Designing a small helical binder for an ABC transporter

How can a small protein grip a surface that is partly oily and partly charged? This site, on an ABC transporter protein from Desulfovibrionales, mixes leucines and phenylalanines with lysines and glutamate along a helix and nearby loops. Covering nonpolar groups releases water, but covering a charge is costly unless it finds a partner.

Target sequence: MRSFLCFFALVCLAACSTTSQHKPGDFQAPVQRGLEENSTIERPFQVNDPWEGFNRNMYHFNAQLDRYVYLPVVRVYEQVLPDSVQKGISNIFNNLKEIPIFVNSVLQGKAKKASVSLGRFIFNTTIGLGGIMDVLGNGGIPQENEDFGQTLGFWGVPPGPYLVLPVFGPSNMRDTAGLVPNAAMTLNPADFVFDGLSWTVRSSASLGVYAVWAVDARHQIKFRYYETGSPFEYQLVRFLYMKKRELDIAK

The starting binder has 69 residues and meets the target with two helices: KKKKKKKKLLKKIKKETKIIISFLKISVYKQKKEAGEDNKELNKMIDSWSKIETKILKKFMKEAEKILQ

Predicted complex (target, then binder):
């Protein structure tokens, strides 16, 4: 899910960098040109989006959430902290992602990805000072991309209907169901770190960590809703998401 | 074999992407006809949107080739 948003942003930035200028004050939802159900123009292929009305509303909700809440908080985070501190925070949280990447690589029988993920976790935790430094990444060994939605797809589970989640963005039924096990693979080890504290201190500390985690997660993602300005952005994002997930599973 | 499955997936993705690009061109033509010749600024915006989306889709096809090779 987050890798798709980064991938989409990179593809969009490359396509837009030479042709368009965004005006900061021009944020608005594109007008959906209604294709009547009885239009003489047939859709080019079947689209598994039975909840399109809900998904479009949620897409717009996510854009408003970004504009008025999420991105302003991220901007304050980026202005208050030095870049080196921001990078250290990102590296720590990315190091925790090695746990679900490893588990999912094993579940798919991908021994090389599992070995890379294990090696990255061990070296970046020890030599990288608890994950603050991405030692193996700096050495040319980048983080792998695996999640439980991909594991389900590898096992043959079809994607199901397209679904835009509040906050999380584009998804489908399979990948949405995969979010819970994938989160459990990450959050249970994190909770083990907090077990040595009193309940009051543990509750306050974990709330603060999860808040910073959410801010860092958005900080790392360059995707912006309605950046293309096109009334067809919804259909484009839907197509790209579903095909990117097919690529992720095949990879 | 796994390489054969990847080739079939790439062929499918390329076909679907070309179909969407063609559909976009038809949609642009219809929108420009509805806007009329006198609305030059709207017609330029419609062309700009179409070019951006076509670029994104073509870039996606190239990235899919890299990933599956």
């Amino acid at each position: 899910m987050r890798s798709f948003l980064c991938f989409f942003a990179l593809v969009c930035l490359a396509a837009c960098s030479t042709t368009s200028q965004h005006k900061p004050g021009d944020f608005q939802a594109p007008v959906q040109r209604g294709l009547e159900e009885n239009s003489t123009i047939e859709r080019p292929f079947q689209v598994n989006d039975p909840w399109e009305g809900f998904n479009r509303n949620m897409y717009h909700f996510n854009a408003q959430l970004d504009r008025y809440v999420y991105l302003p908080v991220v901007r304050v985070y980026e202005q208050v902290l030095p870049d080196s501190v921001q990078k250290g925070i990102s590296n720590i949280f990315n190091n925790l992602k090695e746990i679900p990447i490893f588990v999912n690589s094993v579940l798919q029988g991908k021994a090389k990805k599992a070995s890379v993920s294990l090696g990255r976790f061990i070296f970046n935790t020890t030599i990288g000072l608890g994950g603050i430094m991405d030692v193996l990444g700096n050495g040319g060994i980048p983080q792998e991309n695996e999640d439980f939605g991909q594991t389900l797809g590898f096992w043959g589970v079809p994607p199901g209907p397209y679904l835009v989640l509040p906050v999380f963005g584009p998804s489908n039924m399979r990948d949405t169901a995969g979010l819970v096990p994938n989160a459990a693979m990450t959050l249970n080890p994190a909770d083990f770190v907090f077990d040595g504290l009193s309940w009051t201190v543990r509750s306050s500390a974990s709330l603060g960590v999860y808040a910073v985690w959410a801010v860092d997660a958005r900080h790392q993602i360059k995707f912006r809703y309605y950046e293309t300005g096109s009334p067809f952005e919804y259909q484009l994002v839907r197509f790209l998401y579903m095909k990117k997930r097919e690529l992720d599973i095949a990879k | 074999k796994k390489k054969k499955k990847k080739k079939k997936l790439l062929k499918k993705i390329k076909k679907e992407t070309k179909i969407i690009i063609s559909f976009l061109k038809i949609s642009v033509y219809k929108q420009k006809k509805e806007a009329g010749e006198d609305n030059k600024e709207l017609n330029k915006m419609i062309d700009s949107w179409s070019k951006i989306e076509t670029k994104i889709l073509k870039k996606f096809m190239k990235e899919a080739e890299k990933i599956l090779q």

All structures and binding effects here come from computation, and none is a laboratory measurement. Each variant is built on and compared with the reference, the best design up to that point. Substitutions are always in the binder.

Q: Glu16, in the first helix, forms a salt bridge with target Lys243 and rests against Phe239. Ala64, in the second, touches target Leu247. What follows from Glu16 to Gln with Ala64 to Trp?

A: The variant is a far poorer predicted binder, with no reliable placement on the target. Gln lacks the bridging charge and Trp may crowd Leu247, but the effects cannot be separated.

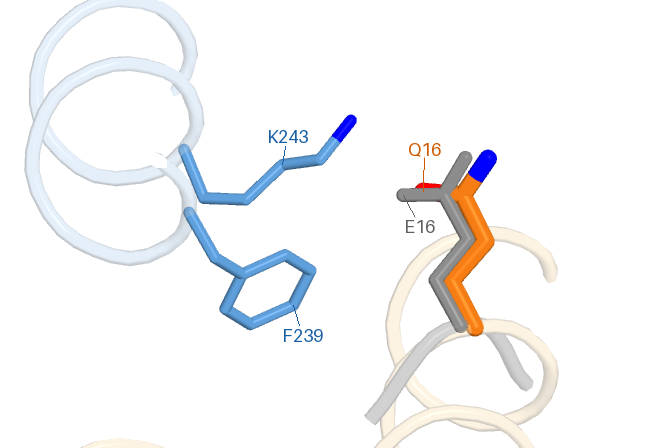
Glu16 to Gln, overlaid on the earlier pose near Phe239 and Lys243, with the old side chain gray, the new one orange and target residues blue. The close-ups each come from a single predicted structure, whose polar contacts are dashed; the text goes by what most predictions agree on, which may be fewer bonds.

Q: Phe60, in the second helix, lies against target Phe7, Phe239, Leu240, Lys243 and Leu247. How does Phe60 to Glu fare?

A: It is computed to be strongly unfavorable, leaving the binding arrangement uncertain. Despite the nearby lysine, this patch is mostly nonpolar and probably suits a carboxylate badly.

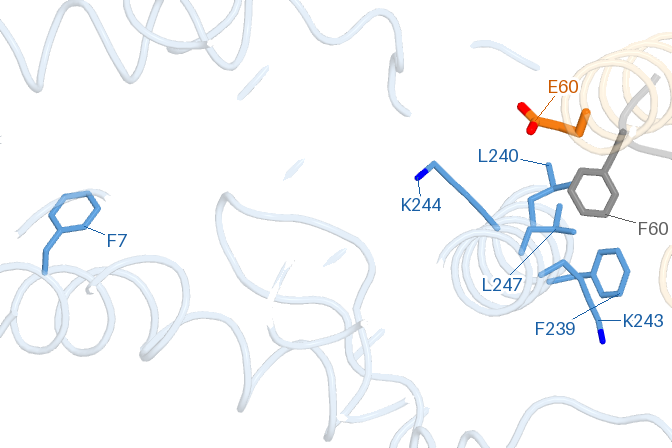
Phe60 to Glu, with target Phe7, Phe239, Leu240, Lys243, Lys244 and Leu247.

Q: In the first helix, Lys12 pairs with target Glu246 but sits near the like charge of Lys243, while Leu24 touches target Phe232. What about Lys12 to Phe with Leu24 to Met?

A: The pair is predicted to destabilize the complex greatly, and no convincing pose emerges. Losing the salt bridge may outweigh any relief from repulsion, though Met24 could also contribute.

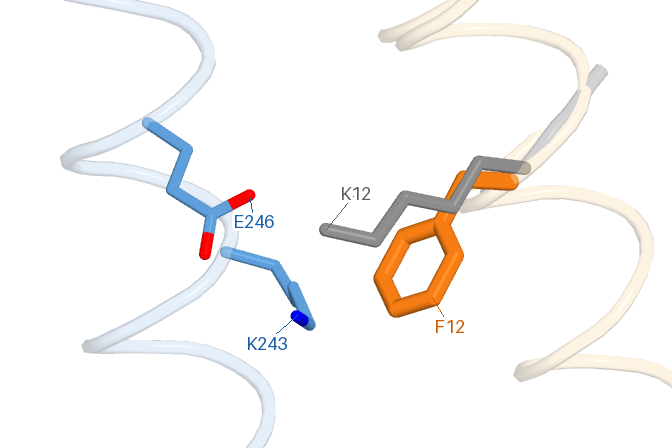
Lys12 to Phe, beside target Lys243 and Glu246.

Q: Leu24 meets target Phe232, and Phe60 covers the patch around target Leu240. What happens with Leu24 to Pro and Phe60 to Met?

A: Predicted binding is much poorer, and the model cannot place the binder with confidence. Proline tends to break helices and Met lacks a flat ring, so either could be responsible.

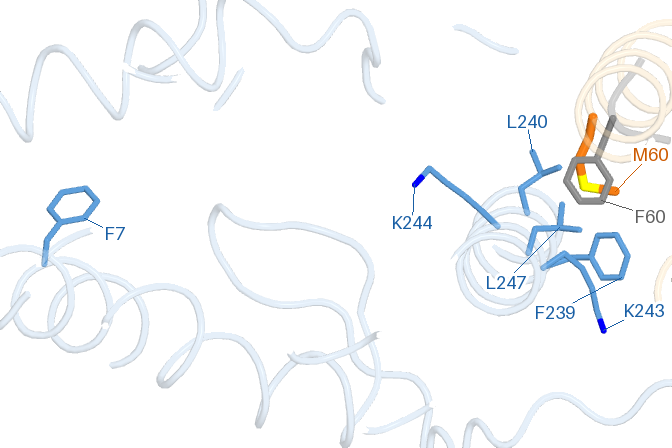
Phe60 to Met, among target Phe7, Phe239, Leu240, Lys243, Lys244 and Leu247.

Q: Lys12 is attracted by target Glu246 and repelled by Lys243. What does Lys12 to His do alone?

A: It is computed to be highly unfavorable. The binder shifts, and His12 only grazes Lys243. Shorter and mostly uncharged, histidine makes no bridge to Glu246, suggesting that the attraction matters more than the repulsion.

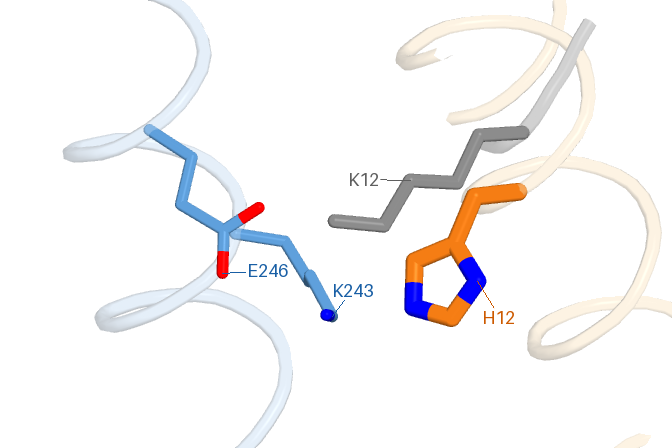
Lys12 to His, near target Lys243 and Glu246.

Q: Lys30, in the first helix, touches target Ile41. Glu53, in the second, hydrogen bonds to target Ser230 and contacts Phe232 and Leu236. What comes of Lys30 to Glu with Glu53 to Arg?

A: This is a much poorer predicted binder, lacking a dependable pose. Arg cannot accept a hydrogen bond as Glu does, but with both charges reversed the cause stays open.

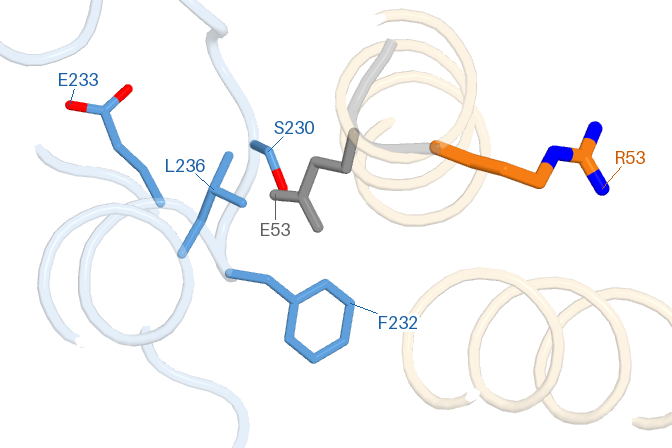
Glu53 to Arg, overlaid on the earlier pose near target Ser230, Phe232, Glu233 and Leu236.

Q: Glu16 reaches target Lys243 and Phe239. What is the effect of Glu16 to Asn?

A: It is predicted to destabilize the complex severely, with no trustworthy docking. Asn is shorter and neutral. Like the earlier Gln, it cannot form the salt bridge, a plausible shared explanation.

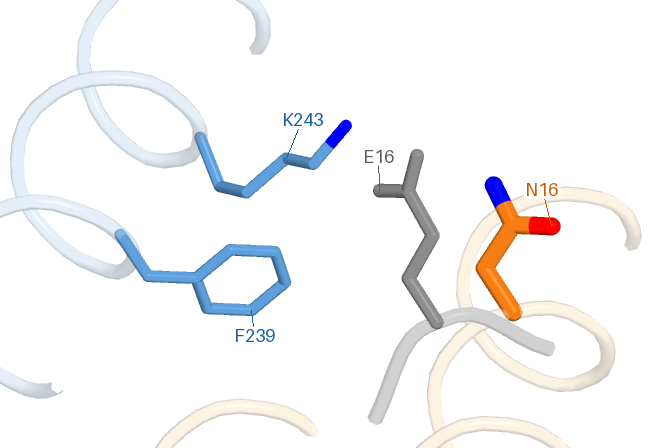
Glu16 to Asn, with target Phe239 and Lys243.

Q: Leu57, in the second helix, rests on target Leu236 and Phe239. How does Leu57 to Glu compare?

A: It is computed to be roughly neutral. Glu57 makes no lasting contact and the binder shifts. Binder Glu53 loses its packing against target Ser230 and Leu236, while binder Lys6 reaches target Lys251 and binder Phe23 reaches target Leu35. Such gains may offset the losses.

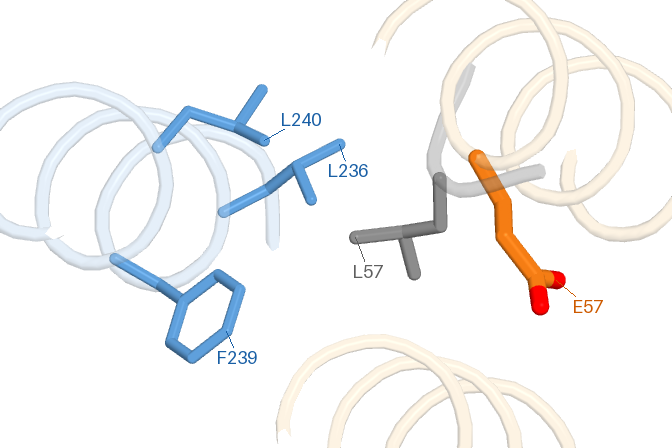
Leu57 to Glu, by target Leu236, Phe239 and Leu240.

Q: Ile13, in the first helix, touches target Leu247, and Glu63, in the second, touches target Phe7. What about Ile13 to Gln with Glu63 to Asp?

A: The variant is a poorer predicted binder. Gln13 keeps Leu247 and hydrogen bonds to target Glu246 and the Lys243 backbone, while Asp63 loses steady contact. The pose moves and binder Lys12 loses its salt bridge, which the new bonds may not repay.

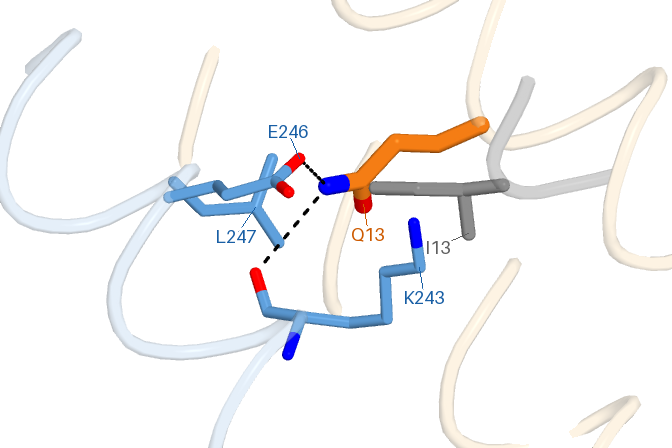
Ile13 to Gln, with target Lys243, Glu246 and Leu247.

Q: Phe23, in the first helix, contacts target Ile41 and Pro44, while Phe60 spans from target Phe7 to Leu247. What follows from Phe23 to Leu with Phe60 to Met?

A: Together they are computed to be unfavorable. In a shifted pose, Leu23 keeps only Pro44, and Met60 holds Phe239, Leu240 and Lys243 but loses Phe7 and Leu247. Reduced nonpolar coverage at either position could explain it.

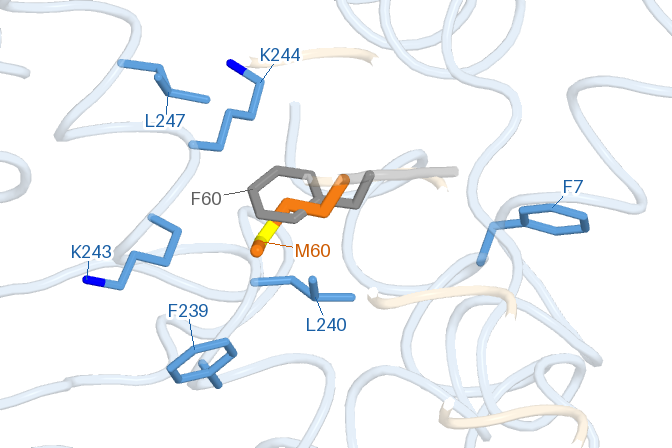
Phe60 to Met, shown with target Phe7, Phe239, Leu240, Lys243, Lys244 and Leu247.

Q: Leu9, in the first helix, leans on target Glu246. Trp49, in the second, covers the target's Gly229, Ser230 and Pro231 loop and hydrogen bonds to the Gly229 backbone. How do Leu9 to Met and Trp49 to Phe fare?

A: They are predicted to destabilize the complex greatly, and its geometry becomes uncertain. Phe lacks tryptophan's breadth and ring NH, but this variant cannot distinguish that from an effect of Met9.

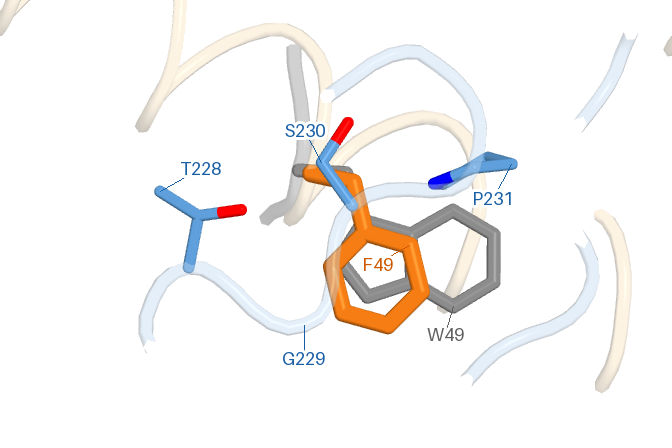
Trp49 to Phe, at target Thr228, Gly229, Ser230 and Pro231.

Q: Leu9 sits against target Glu246. What does Leu9 to Tyr do?

A: The result is a far poorer predicted binder. Tyr9 hydrogen bonds to Glu246 and touches target Leu247, but the binder moves, breaking the Lys12 salt bridge and parting Phe23 from target Ile41. The new bond seems to displace more valuable interactions.

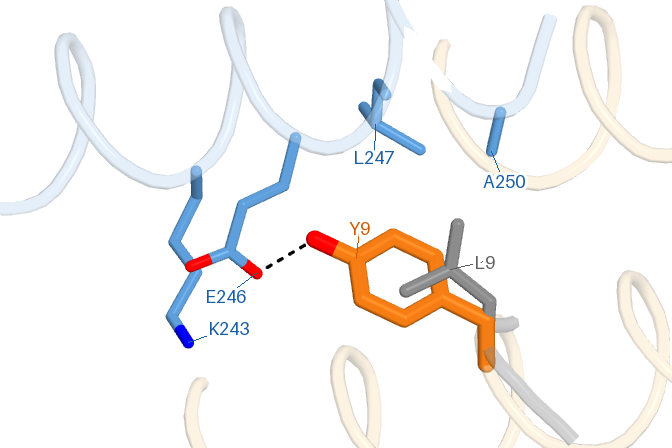
Leu9 to Tyr, near target Lys243, Glu246, Leu247 and Ala250.

Q: Leu42, in the second helix, has no persistent contact with the target. What happens with Leu42 to Glu?

A: It is computed to be favorable, and this variant becomes the reference. Glu42 also lacks steady contact here, so contacts do not explain the gain. Glutamate may simply suit an exposed position on a lysine-rich binder.

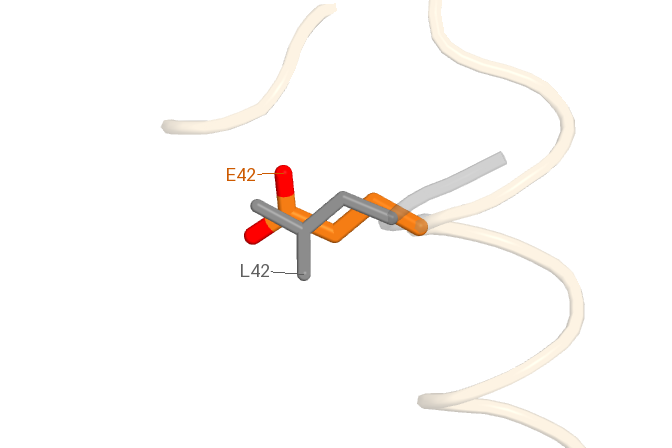
Leu42 to Glu, with no target residue near enough to draw.

Q: In this reference, Trp49 lies across target Gly229, Ser230, Pro231 and Phe232. What is the effect of Trp49 to Phe alone?

A: It is computed to be strongly unfavorable. Phe49 keeps the other loop contacts but misses Phe232. Trp49 shows no backbone hydrogen bond in this reference, so its larger ring is the likelier advantage.

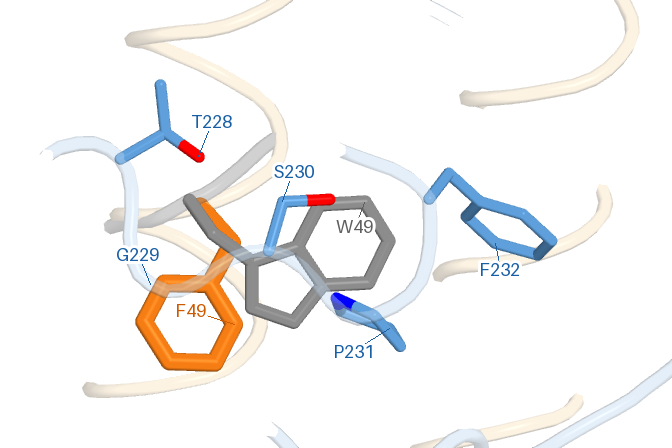
Trp49 to Phe, along the target loop from Thr228 to Phe232.

Q: Leu24 now just brushes target Phe232, and Phe60 contacts target Phe7, Leu240, Lys243, Lys244 and Leu247. What comes of Leu24 to Phe with Phe60 to His?

A: The pair is predicted to destabilize the complex. Phe24 engages target Leu35, Phe232 and Leu236, but His60 retains only Leu240 and Lys243, and binder Trp49 loses Phe232. The polar His ring may cover its patch poorly, or Phe24 may disturb the loop contacts.

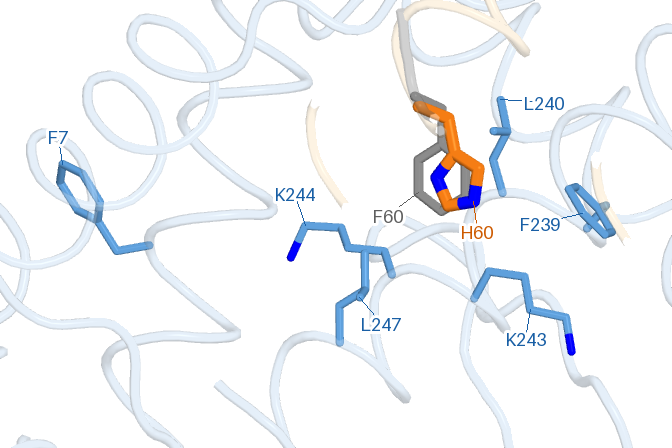
Phe60 to His, with target Phe7, Phe239, Leu240, Lys243, Lys244 and Leu247.

Q: Leu57 still touches target Leu236 and Phe239. How does Leu57 to Ala compare?

A: Predicted binding is essentially unchanged. Ala57 makes no consistent contact and binder Phe23 leaves target Phe45 and Phe232, but binder Thr17 finds Phe239 and binder Val28 finds Phe232. As with Glu57, other contacts appear to compensate. Leu57 stays.

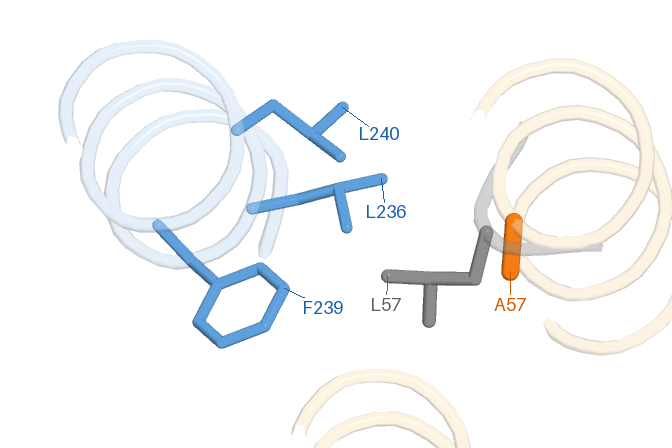
Leu57 to Ala, beside target Leu236, Phe239 and Leu240.

Q: Glu53 hydrogen bonds to target Ser230 and touches Leu236, while Glu63 meets target Phe7. What about Glu53 to Asp with Glu63 to Tyr?

A: The variant is a better predicted binder and becomes the reference. Asp53 preserves the hydrogen bond and the Leu236 contact. Tyr63 lies against target Lys244 and Leu247, plausibly covering nonpolar surface, though neither substitution is tested alone.

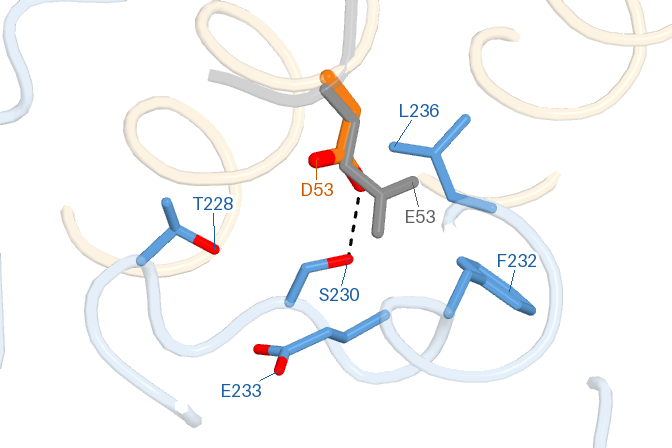
Glu53 to Asp, near target Thr228, Ser230, Phe232, Glu233 and Leu236.

The best design carries Leu42 to Glu, Glu53 to Asp and Glu63 to Tyr, and is a far better predicted binder than the start. In its confidently modelled interface, Glu42 forms a salt bridge with target Arg33, a contact not seen when that substitution first appears.

Final sequence: KKKKKKKKLLKKIKKETKIIISFLKISVYKQKKEAGEDNKEENKMIDSWSKIDTKILKKFMKYAEKILQ

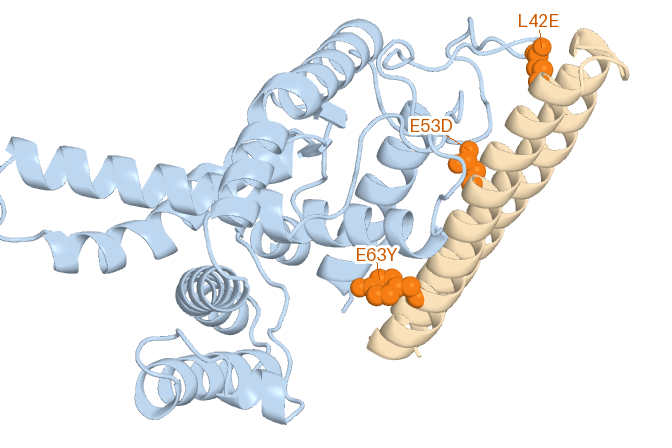
The final complex, with the target pale blue, the binder pale orange and side chains that differ from the start as orange spheres.

What, then, does this target want? The predictions favor complementary charges on the binder's first helix, with Lys12 facing target Glu246 and Glu16 facing target Lys243. On the second, they favor broad aromatic side chains: Trp49 across the target loop from Gly229 to Phe232, and Phe60 against target Leu240 and Leu247. The best design also has an acid at binder position 53 for target Ser230, Glu at 42, Tyr at 63, and nonpolar Ile20 and Phe23 against target Pro44 and Phe45. Binder position 57 tolerates both Ala and Glu.

The predictions argue against removing either first-helix salt bridge, shrinking Trp49, putting an acid at binder position 60, or adding hydrogen bonds near target Glu246 that cost Lys12 its partner.